# Fitting a minibinder to CheY

Target, the chemotaxis protein CheY from Campylobacterales: MKKLKKLIVLYVEDEEKIIEKYAYFLKEYCHTVHVARDGEEAYALYKEHKPHLIVMDLLIPKLNGVGLAKKIRAENDAVAMIALTAYSDREILLNVVDLNFSSYLIKPVGRANLIQALVKVSNKIYDGRNIYLPHDCIWDTKSQTLFCNDVAINLTKRELKFFELLVQRGGIPCNDAEILFHVWEDEEDKSITNASIRTLVKNLRKKIPKNLIKNQYGVGYKIDL

Starting binder: GYGPPEANAALRARVDQLLVKFSDDPEVADLLDRVADAESQEEFFRTMDALYPASQRWHARNQ

A model of the two together, with the target as the first chain:
Amino acid sequence: MKKLKKLIVLYVEDEEKIIEKYAYFLKEYCHTVHVARDGEEAYALYKEHKPHLIVMDLLIPKLNGVGLAKKIRAENDAVAMIALTAYSDREILLNVVDLNFSSYLIKPVGRANLIQALVKVSNKIYDGRNIYLPHDCIWDTKSQTLFCNDVAINLTKRELKFFELLVQRGGIPCNDAEILFHVWEDEEDKSITNASIRTLVKNLRKKIPKNLIKNQYGVGYKIDL
Amino acid sequence: GYGPPEANAALRARVDQLLVKFSDDPEVADLLDRVADAESQEEFFRTMDALYPASQRWHARNQ
């Protein structure tokens, strides 16, 4: 339940009475809920807000839920997606089976079932001690050790601080000023610059899977959680 | 199948497309065939409840 308060959710539904009911419910449990009423709006909000979870009705106007999911998966294999469907829509569920949805829910969606799905997604992101990362990587928050493909990665002091910052941000990009402040906070030498960040990232990328650390152009560095 | 013949044919056609993608995973392939051959709504969705986690495990291995 506390992990739900960290979730940024995009809720995609076109029917206003349904939106009023479930958006209010989601906002009670989650950190932030963005609501989209069609697939084009949903894609724009997804790009703008970078949600942890998308809860989508598969039958929505303009860009439908299958099209939306395909478009998102063409660029992001990490964001969690939950499909909302009806018993009569069995074929549309097959159209998204290969798109890596976390689960599906049959409408009308009970509150208990929705909470269970949210908790399941949250638990995958936040495992209490271990944080499960893309590319078969695991961050052990207690020992502050990174494992990739079951091998412990030897991080320097600055690499460790940097990685810890990215994990703490939960997928929200860190800009250069934040990185300089956190990673070099104990450094007395005023010669540390933005170039130091690029060198740090270059060296770290030699040790970890490609694309684990992503650069969001004009914003900063992140790990997709 | 438990629906109209045209719907069952469309379902089988979609399953056959998915079987190409998941051909290296016997568990997913078996579940896909069982979805196509389901004789009731209950059987279909019970099988889907197993299929979605299996497909997720496939995706995790193939990233």
């Amino acid at each position: 339940m506390k992990k739900l308060k960290k979730l940024i959710v995009l809720y995609v539904e076109d029917e206003e009475k349904i939106i009023e009911k479930y958006a209010y419910f989601l906002k009670e449990y989650c950190h932030t809920v963005h609501v989209a009423r069609d697939g084009e709006e949903a894609y724009a909000l997804y790009k703008e807000h970078k949600p942890h979870l998308i809860v989508m009705d598969l039958l929505i106007p303009k860009l439908n839920g299958v099209g939306l999911a395909k478009k998102i998966r063409a660029e992001n294999d990490a964001v969690a997606m939950i499909a909302l469907t009806a018993y009569s829509d069995r074929e549309i569920l097959l159209n998204v089976v290969d798109l890596n949805f976390s689960s599906y829910l049959i409408k009308p969606v009970g509150r208990a079932n929705l909470i269970q799905a949210l908790v399941k997604v949250s638990n995958k992101i936040y495992d209490g001690r271990n944080i499960y990362l893309p590319h078969d990587c695991i961050w052990d928050t207690k020992s502050q050790t990174l494992f990739c493909n079951d091998v412990a990665i030897n991080l320097t002091k600055r690499e460790l601080k940097f990685f810890e910052l990215l994990v703490q941000r939960g997928g929200i990009p860190c800009n250069d000023a934040e990185i300089l402040f956190h990673v070099w906070e104990d450094e007395e030498d005023k010669s540390i610059t933005n170039a130091s960040i690029r060198t740090l990232v270059k060296n770290l990328r030699k040790k970890i899977p490609k694309n684990l650390i992503k650069n969001q152009y004009g914003v900063g560095y992140k790990i997709d959680l | 199948g438990y629906g109209p013949p045209e719907a069952n044919a469309a379902l089988r056609a979609r399953v056959d497309q998915l079987l190409v993608k998941f051909s290296d995973d016997p568990e997913v392939a078996d579940l896909l065939d069982r979805v196509a051959d389901a004789e009731s709504q209950e059987e279909f969705f019970r099988t889907m409840d197993a299929l979605y986690p299996a497909s997720q495990r496939w995706h995790a291995r193939n990233q």

The site spans CheY's Tyr87, a helix (Arg90–Asp98), a loop (Asn100–Ser102) and a strand (Ser103–Ile106). The 63-residue binder meets it mainly through helices 1 and 3. Below, residues numbered up to 63 belong to the binder and higher ones to the target.

Every structure and effect here comes from computational prediction, not measurement. Each round alters the working design, the best so far, and is compared with it.

## The target's loop and its surroundings

Round 1. Is R14L/Q56R/H59Y predicted to bind less well than the starting design? Binder Arg14 bonds to target Asn95 and Asp98, Gln56 to Phe101's backbone, and His59 to Asp98's.

Result: No, it is predicted to bind better, and becomes the working design. Leu14 rests against Glu91 and Leu94, Arg56 adds a hydrogen bond to Asn100 despite nearby, like-charged Lys124, and Tyr59 adds one to Val97's backbone. Their contributions cannot be separated.

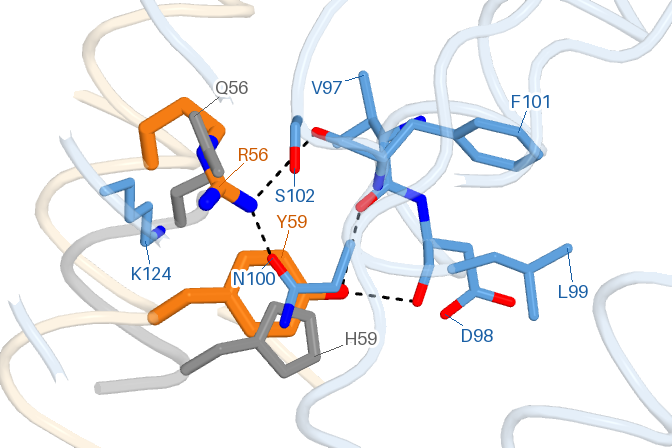
H59Y and Q56R, old side chains gray and new orange, with target Val97–Ser102 and Lys124 in blue. Only one of the repeated predictions is pictured each time, with dashes for its possible hydrogen bonds; a bond that most other predictions lack is treated as absent in the text.

Round 2. Would G3A/L11F/Y52G make predicted binding weaker or stronger? Gly3 grazes Arg90, Leu11 meets Arg90, Glu91 and Leu94, and Tyr52 lies against Tyr104 while hydrogen-bonding to the Phe101–Ser103 backbone.

Result: Far weaker, by prediction, and no reliable binding arrangement emerges. Losing Tyr52's whole side chain is a plausible cause.

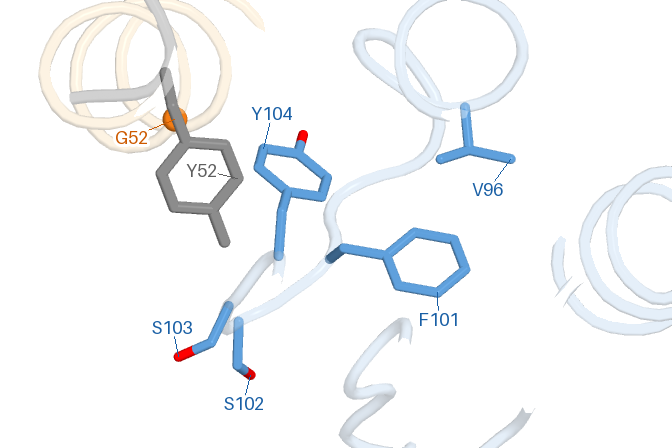
Y52G beside target Val96 and Phe101–Tyr104.

Round 3. In what direction, if any, would R56F move modelled binding? Arg56 hydrogen-bonds to Asn100 and Phe101's backbone.

Result: Sharply downward, as computed. Phe56 leans on Ser102, but its ring cannot make those bonds, and Tyr52 loses its own to Phe101–Ser103. This loop seems to need a polar partner.

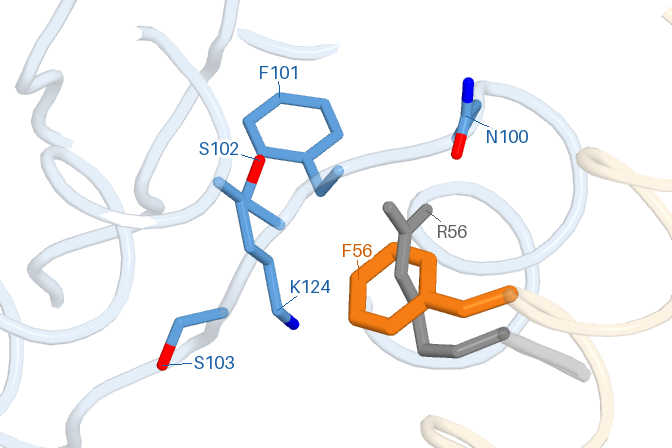
R56F beside target Asn100–Ser103 and Lys124.

## From Tyr87 along the target's helix

Round 4. Is Q41F expected to bind less well than the working design? Gln41 only brushes Tyr87.

Result: No, predicted binding is about equal. Phe41 settles against Tyr87, apparently a contact of little value.

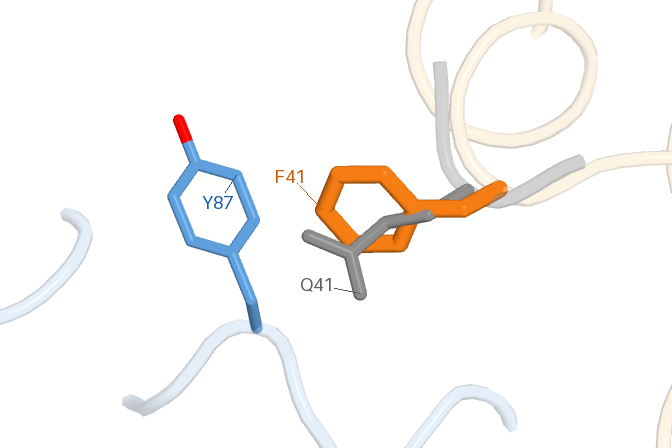
Q41F beside target Tyr87.

Round 5. Would A10P/F44H/S55H/R56N weaken computed binding or strengthen it? Ala10 skims Glu91 and Ser55 skims Val97; Phe44 contacts Arg90 and Leu93, and Arg56 bonds to the loop.

Result: It is expected to weaken greatly. His55 bonds to Val97's backbone, but His44 loses Leu93 and the shorter Asn56 hardly reaches the loop. Proline may also disturb helix 1.

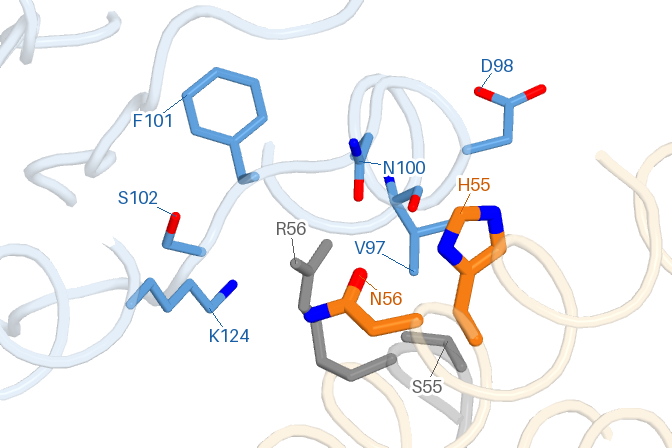
R56N and S55H beside target Val97, Asp98 and Asn100–Ser102.

Round 6. Which way, if any, would G3E move modelled binding? Gly3, in the binder's opening loop, grazes Arg90.

Result: Steeply downward, in the prediction. Glu3 also just grazes Arg90, and the scattered contact changes elsewhere offer no clear explanation.

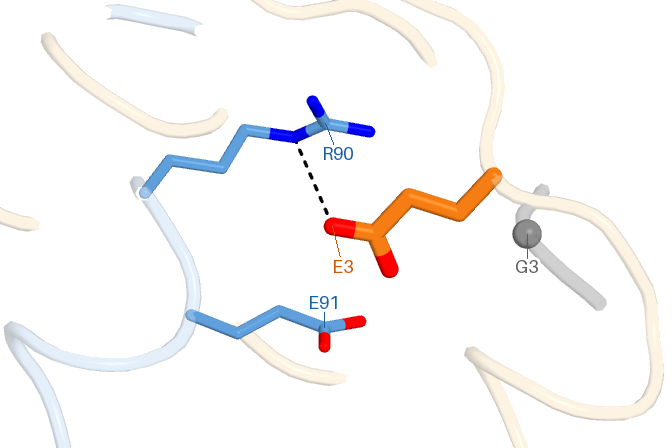
G3E beside target Arg90 and Glu91.

Round 7. Is L11F alone predicted to bind less well? Leu11, in helix 1, meets Arg90, Glu91 and Leu94.

Result: No, about as well, as modelled. Phe11 keeps those partners, suggesting room for a larger hydrophobic group and pointing to the other replacements for round 2's loss.

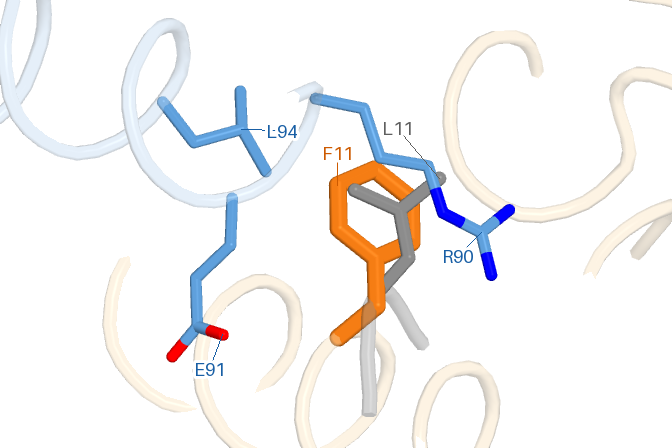
L11F beside target Arg90, Glu91 and Leu94.

Round 8. Would N8T/L14Q/Y59S make computed binding weaker or stronger? Asn8 bonds to Arg90, Leu14 touches Glu91 and Leu94, and Tyr59 bonds to the Val97–Asp98 backbone.

Result: Weaker, the prediction suggests. Gln14 gains hydrogen bonds to Asn95 and Glu91's backbone, but those lost at Thr8 and Ser59 may matter more.

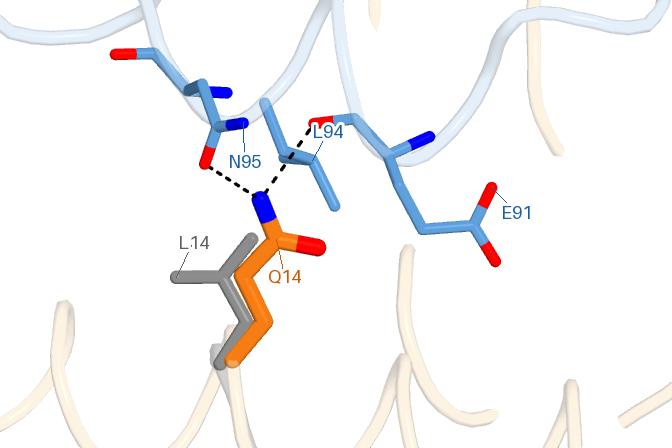
L14Q beside target Glu91, Leu94 and Asn95, with the old binder overlaid on the new pose.

## The strand and the neighboring helix face

Round 9. In what direction, if any, would Y52H move modelled binding? Tyr52, in helix 3, bonds to the Phe101–Ser103 backbone and touches Tyr104.

Result: Predicted binding rises, and Y52H is carried forward. His52 retains the Phe101 bond and the Tyr104 contact, while binder Phe45 gains Ile106 and Met48 gains Tyr104. A smaller side chain may let helix 3 sit more snugly, provided it still reaches the target, as glycine presumably cannot.

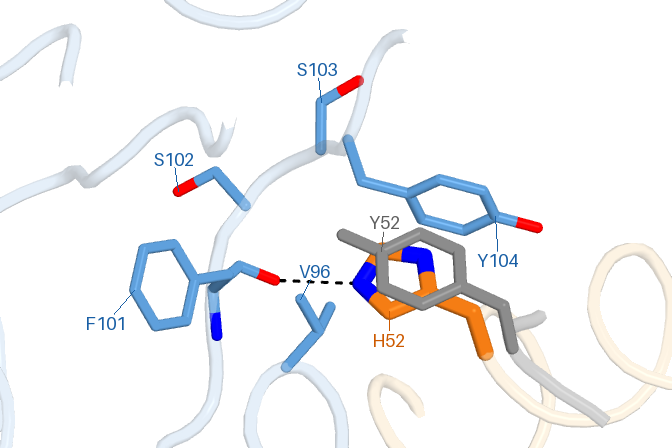
Y52H beside target Val96 and Phe101–Tyr104.

Round 10. Is Y2L/L14P/L51H/Q63M expected to bind less well? Tyr2 contacts Arg90, Leu14 meets Glu91 and Leu94, Leu51 covers Val97, and Gln63 brushes Asp77 and Asn100.

Result: Yes, far less well by prediction, with no dependable placement on the target. Proline may break helix 1, and polar histidine may suit Val97 poorly.

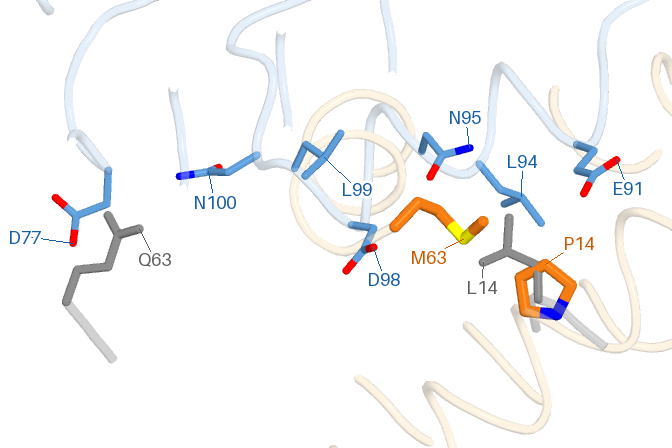
L14P and Q63M overlaid on the earlier pose, near target Asp77, Glu91, Leu94 and Asn100.

Round 11. Would L18Y leave predicted binding weaker or stronger? Leu18, in helix 1, lies against Leu94 and Asp98.

Result: Much weaker, as computed. Tyr18 keeps both partners and adds a hydrogen bond to Asn95, so its contacts do not explain the loss.

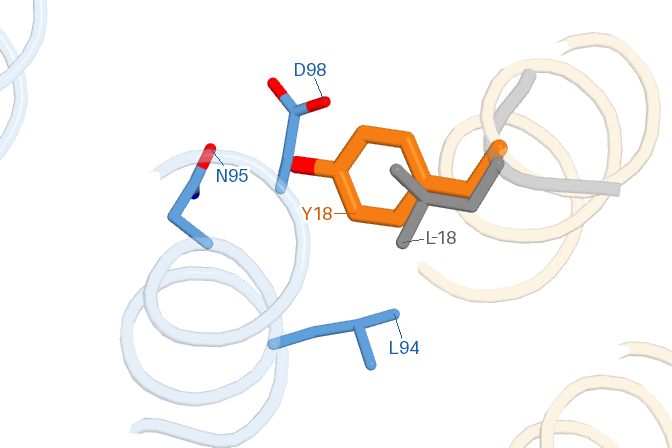
L18Y beside target Leu94, Asn95 and Asp98.

Round 12. Which way, if any, would L14R/A29V/H52L/R56Q move computed binding? Leu14 touches Glu91 and Leu94, His52 meets Phe101 and Tyr104, and Arg56 engages Asn100–Ser102. Ala29 has no steady partner.

Result: Upward, in the prediction, and all four enter the working design. Arg14 regains its Asn95 bond and Asp98 salt bridge, Leu52 nestles against Val96, Val97 and Ser103, and Gln56 bonds to the Phe101–Ser102 backbone. Val29 stays clear. Hydrophobic packing flanked by polar bonds may explain the joint gain.

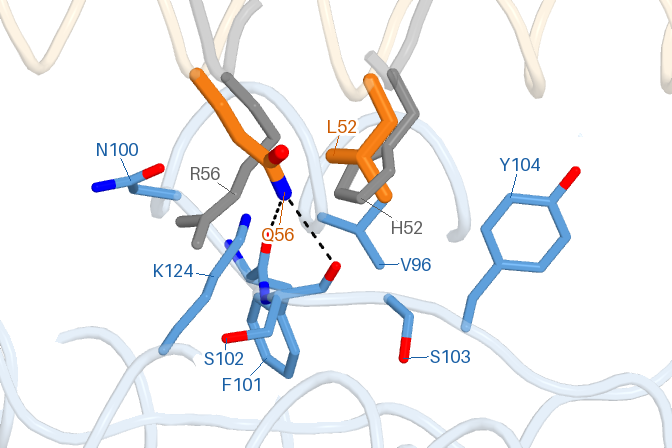
H52L and R56Q beside target Val96 and Asn100–Tyr104.

## The two ends of the site

Round 13. Is G3R/L11N/F44Q/F45W expected to bind less well? Gly3, Leu11 and Phe44 gather around Arg90, Leu11 also meeting Leu94; Phe45 sits among Tyr87, Leu93, Tyr104 and Ile106.

Result: Yes, predicted binding is far poorer. The binder shifts: Trp45 meets Tyr87 and Arg90 but leaves the strand, Asn11 keeps only Leu94, and Arg3 and Gln44 skim Glu91. Disrupted hydrophobic packing is a likely cause.

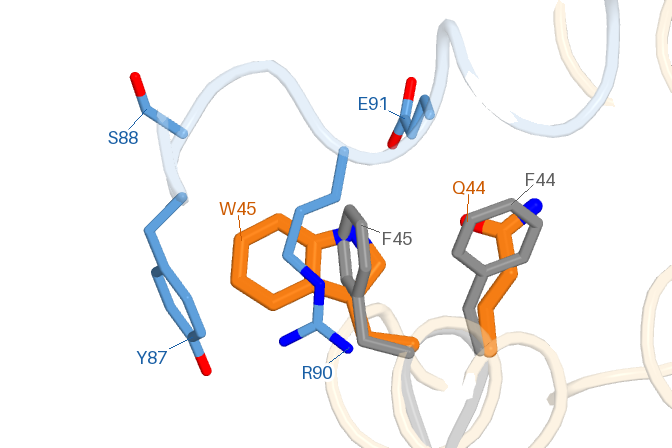
F45W and F44Q beside target Tyr87, Ser88, Arg90 and Glu91, with the old binder overlaid on the new pose.

Round 14. Would D33R/P53V/Y59H make predicted binding weaker or stronger? Asp33 and Pro53 lack steady target contacts; Tyr59 bonds to the Val97–Asp98 backbone and touches Asn100.

Result: Stronger, as modelled, and all three are kept. His59 repeats tyrosine's contacts while Arg33 and Val53 stay off the target, leaving the gain unexplained by contacts. Removing proline might steady helix 3.

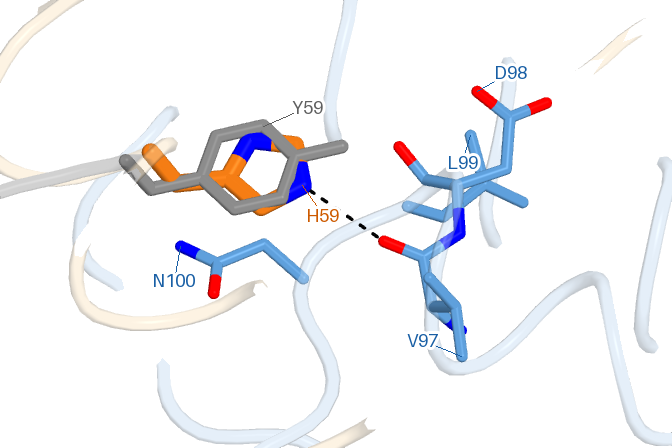
Y59H beside target Val97–Asn100.

Round 15. In what direction, if any, would A7E/E42D/A50E move modelled binding? Ala7 grazes Arg90; Glu42 and Ala50 have no lasting target contact.

Result: Predicted binding roughly stays put. Only Glu7 engages the target, through a salt bridge with Arg90 that perhaps just repays the cost of shedding water.

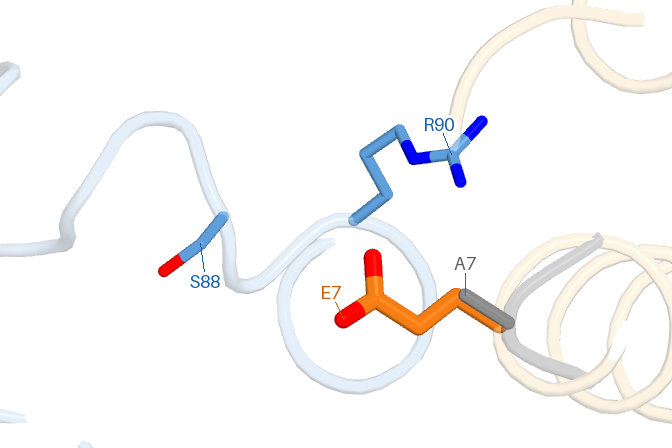
A7E beside target Ser88 and Arg90.

Round 16. Is A7Y/A10G/L11M/V35I predicted to bind less well? Ala7 brushes Arg90, Ala10 touches Glu91, Leu11 meets Arg90 and Leu94, and Val35 skims Leu94.

Result: Yes, much less well, as computed. Tyr7 bonds to the Arg90–Glu91 backbone and Met11 and Ile35 contact Leu94, but Asn8 loses its Arg90 bond. That loss, or Gly10 loosening helix 1, may outweigh the additions.

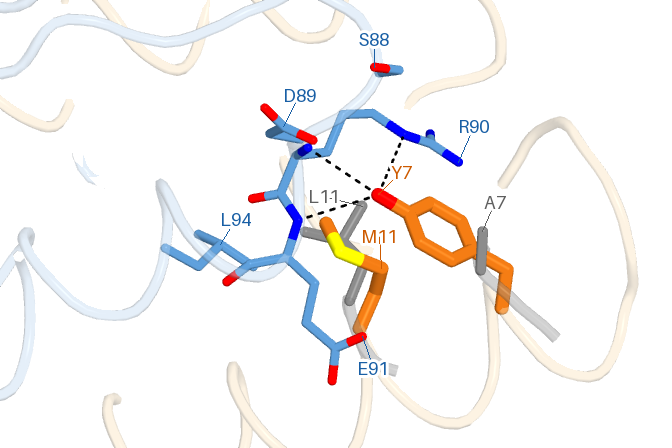
L11M and A7Y beside target Ser88–Glu91 and Leu94.

Round 17. Would F45Y weaken computed binding or strengthen it? Phe45 contacts Tyr87, Leu93, Tyr104 and Ile106.

Result: Probably neither; the predictions are roughly equal, so Phe45 stays. Tyr45 keeps those partners and adds a bond to Tyr87's backbone, suggesting that the shared ring does the work.

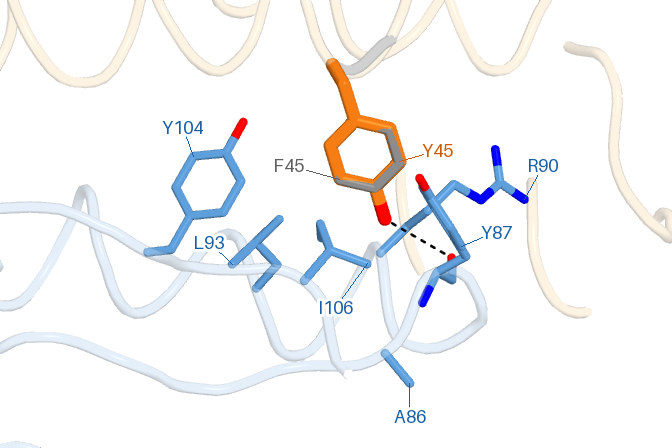
F45Y beside target Tyr87, Leu93, Tyr104 and Ile106.

## The whole interface

The best design overall: GYGPPEANAALRARVDQLLVKFSDDPEVVDLLRRVADAESQEEFFRTMDALLVASQRWHARNQ

It is predicted to bind far better than the start. Rounds 1, 9, 12 and 14 build it, yet all of round 1's replacements eventually revert. The net change is A29V/D33R/Y52L/P53V, and of these only Leu52 steadily touches CheY.

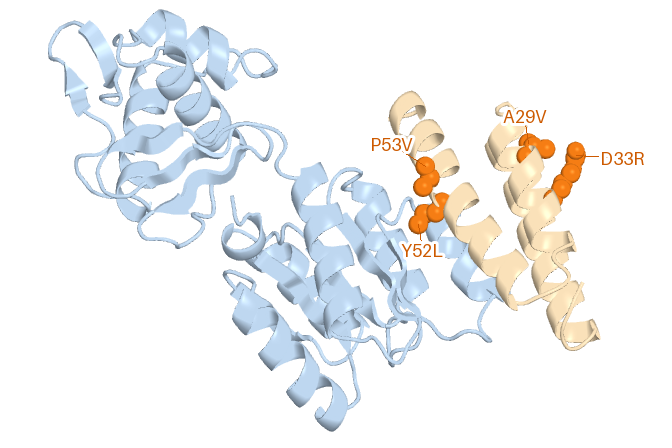
The final complex, target pale blue and binder pale orange, with side chains that differ from the start as orange spheres.

The predictions favor a hydrophobic center: leucine or phenylalanine at binder position 11 and leucine at 18 against target Leu94, and phenylalanine or tyrosine at 45 against Leu93, Tyr104 and Ile106. At 52, histidine improves on tyrosine, and the best design uses leucine.

Around that center they favor polar partners: Asn8 for Arg90, Arg14 for Asn95 and Asp98, glutamine or arginine at 56 for the loop, and histidine or tyrosine at 59 for the Val97–Asp98 backbone. Most of this evidence comes from combined replacements.

They disfavor Glu3, Tyr18 and Phe56 individually, along with combinations that put proline or glycine into helices or polar residues at 11, 44 or 51. An extra contact alone does not ensure better predicted binding.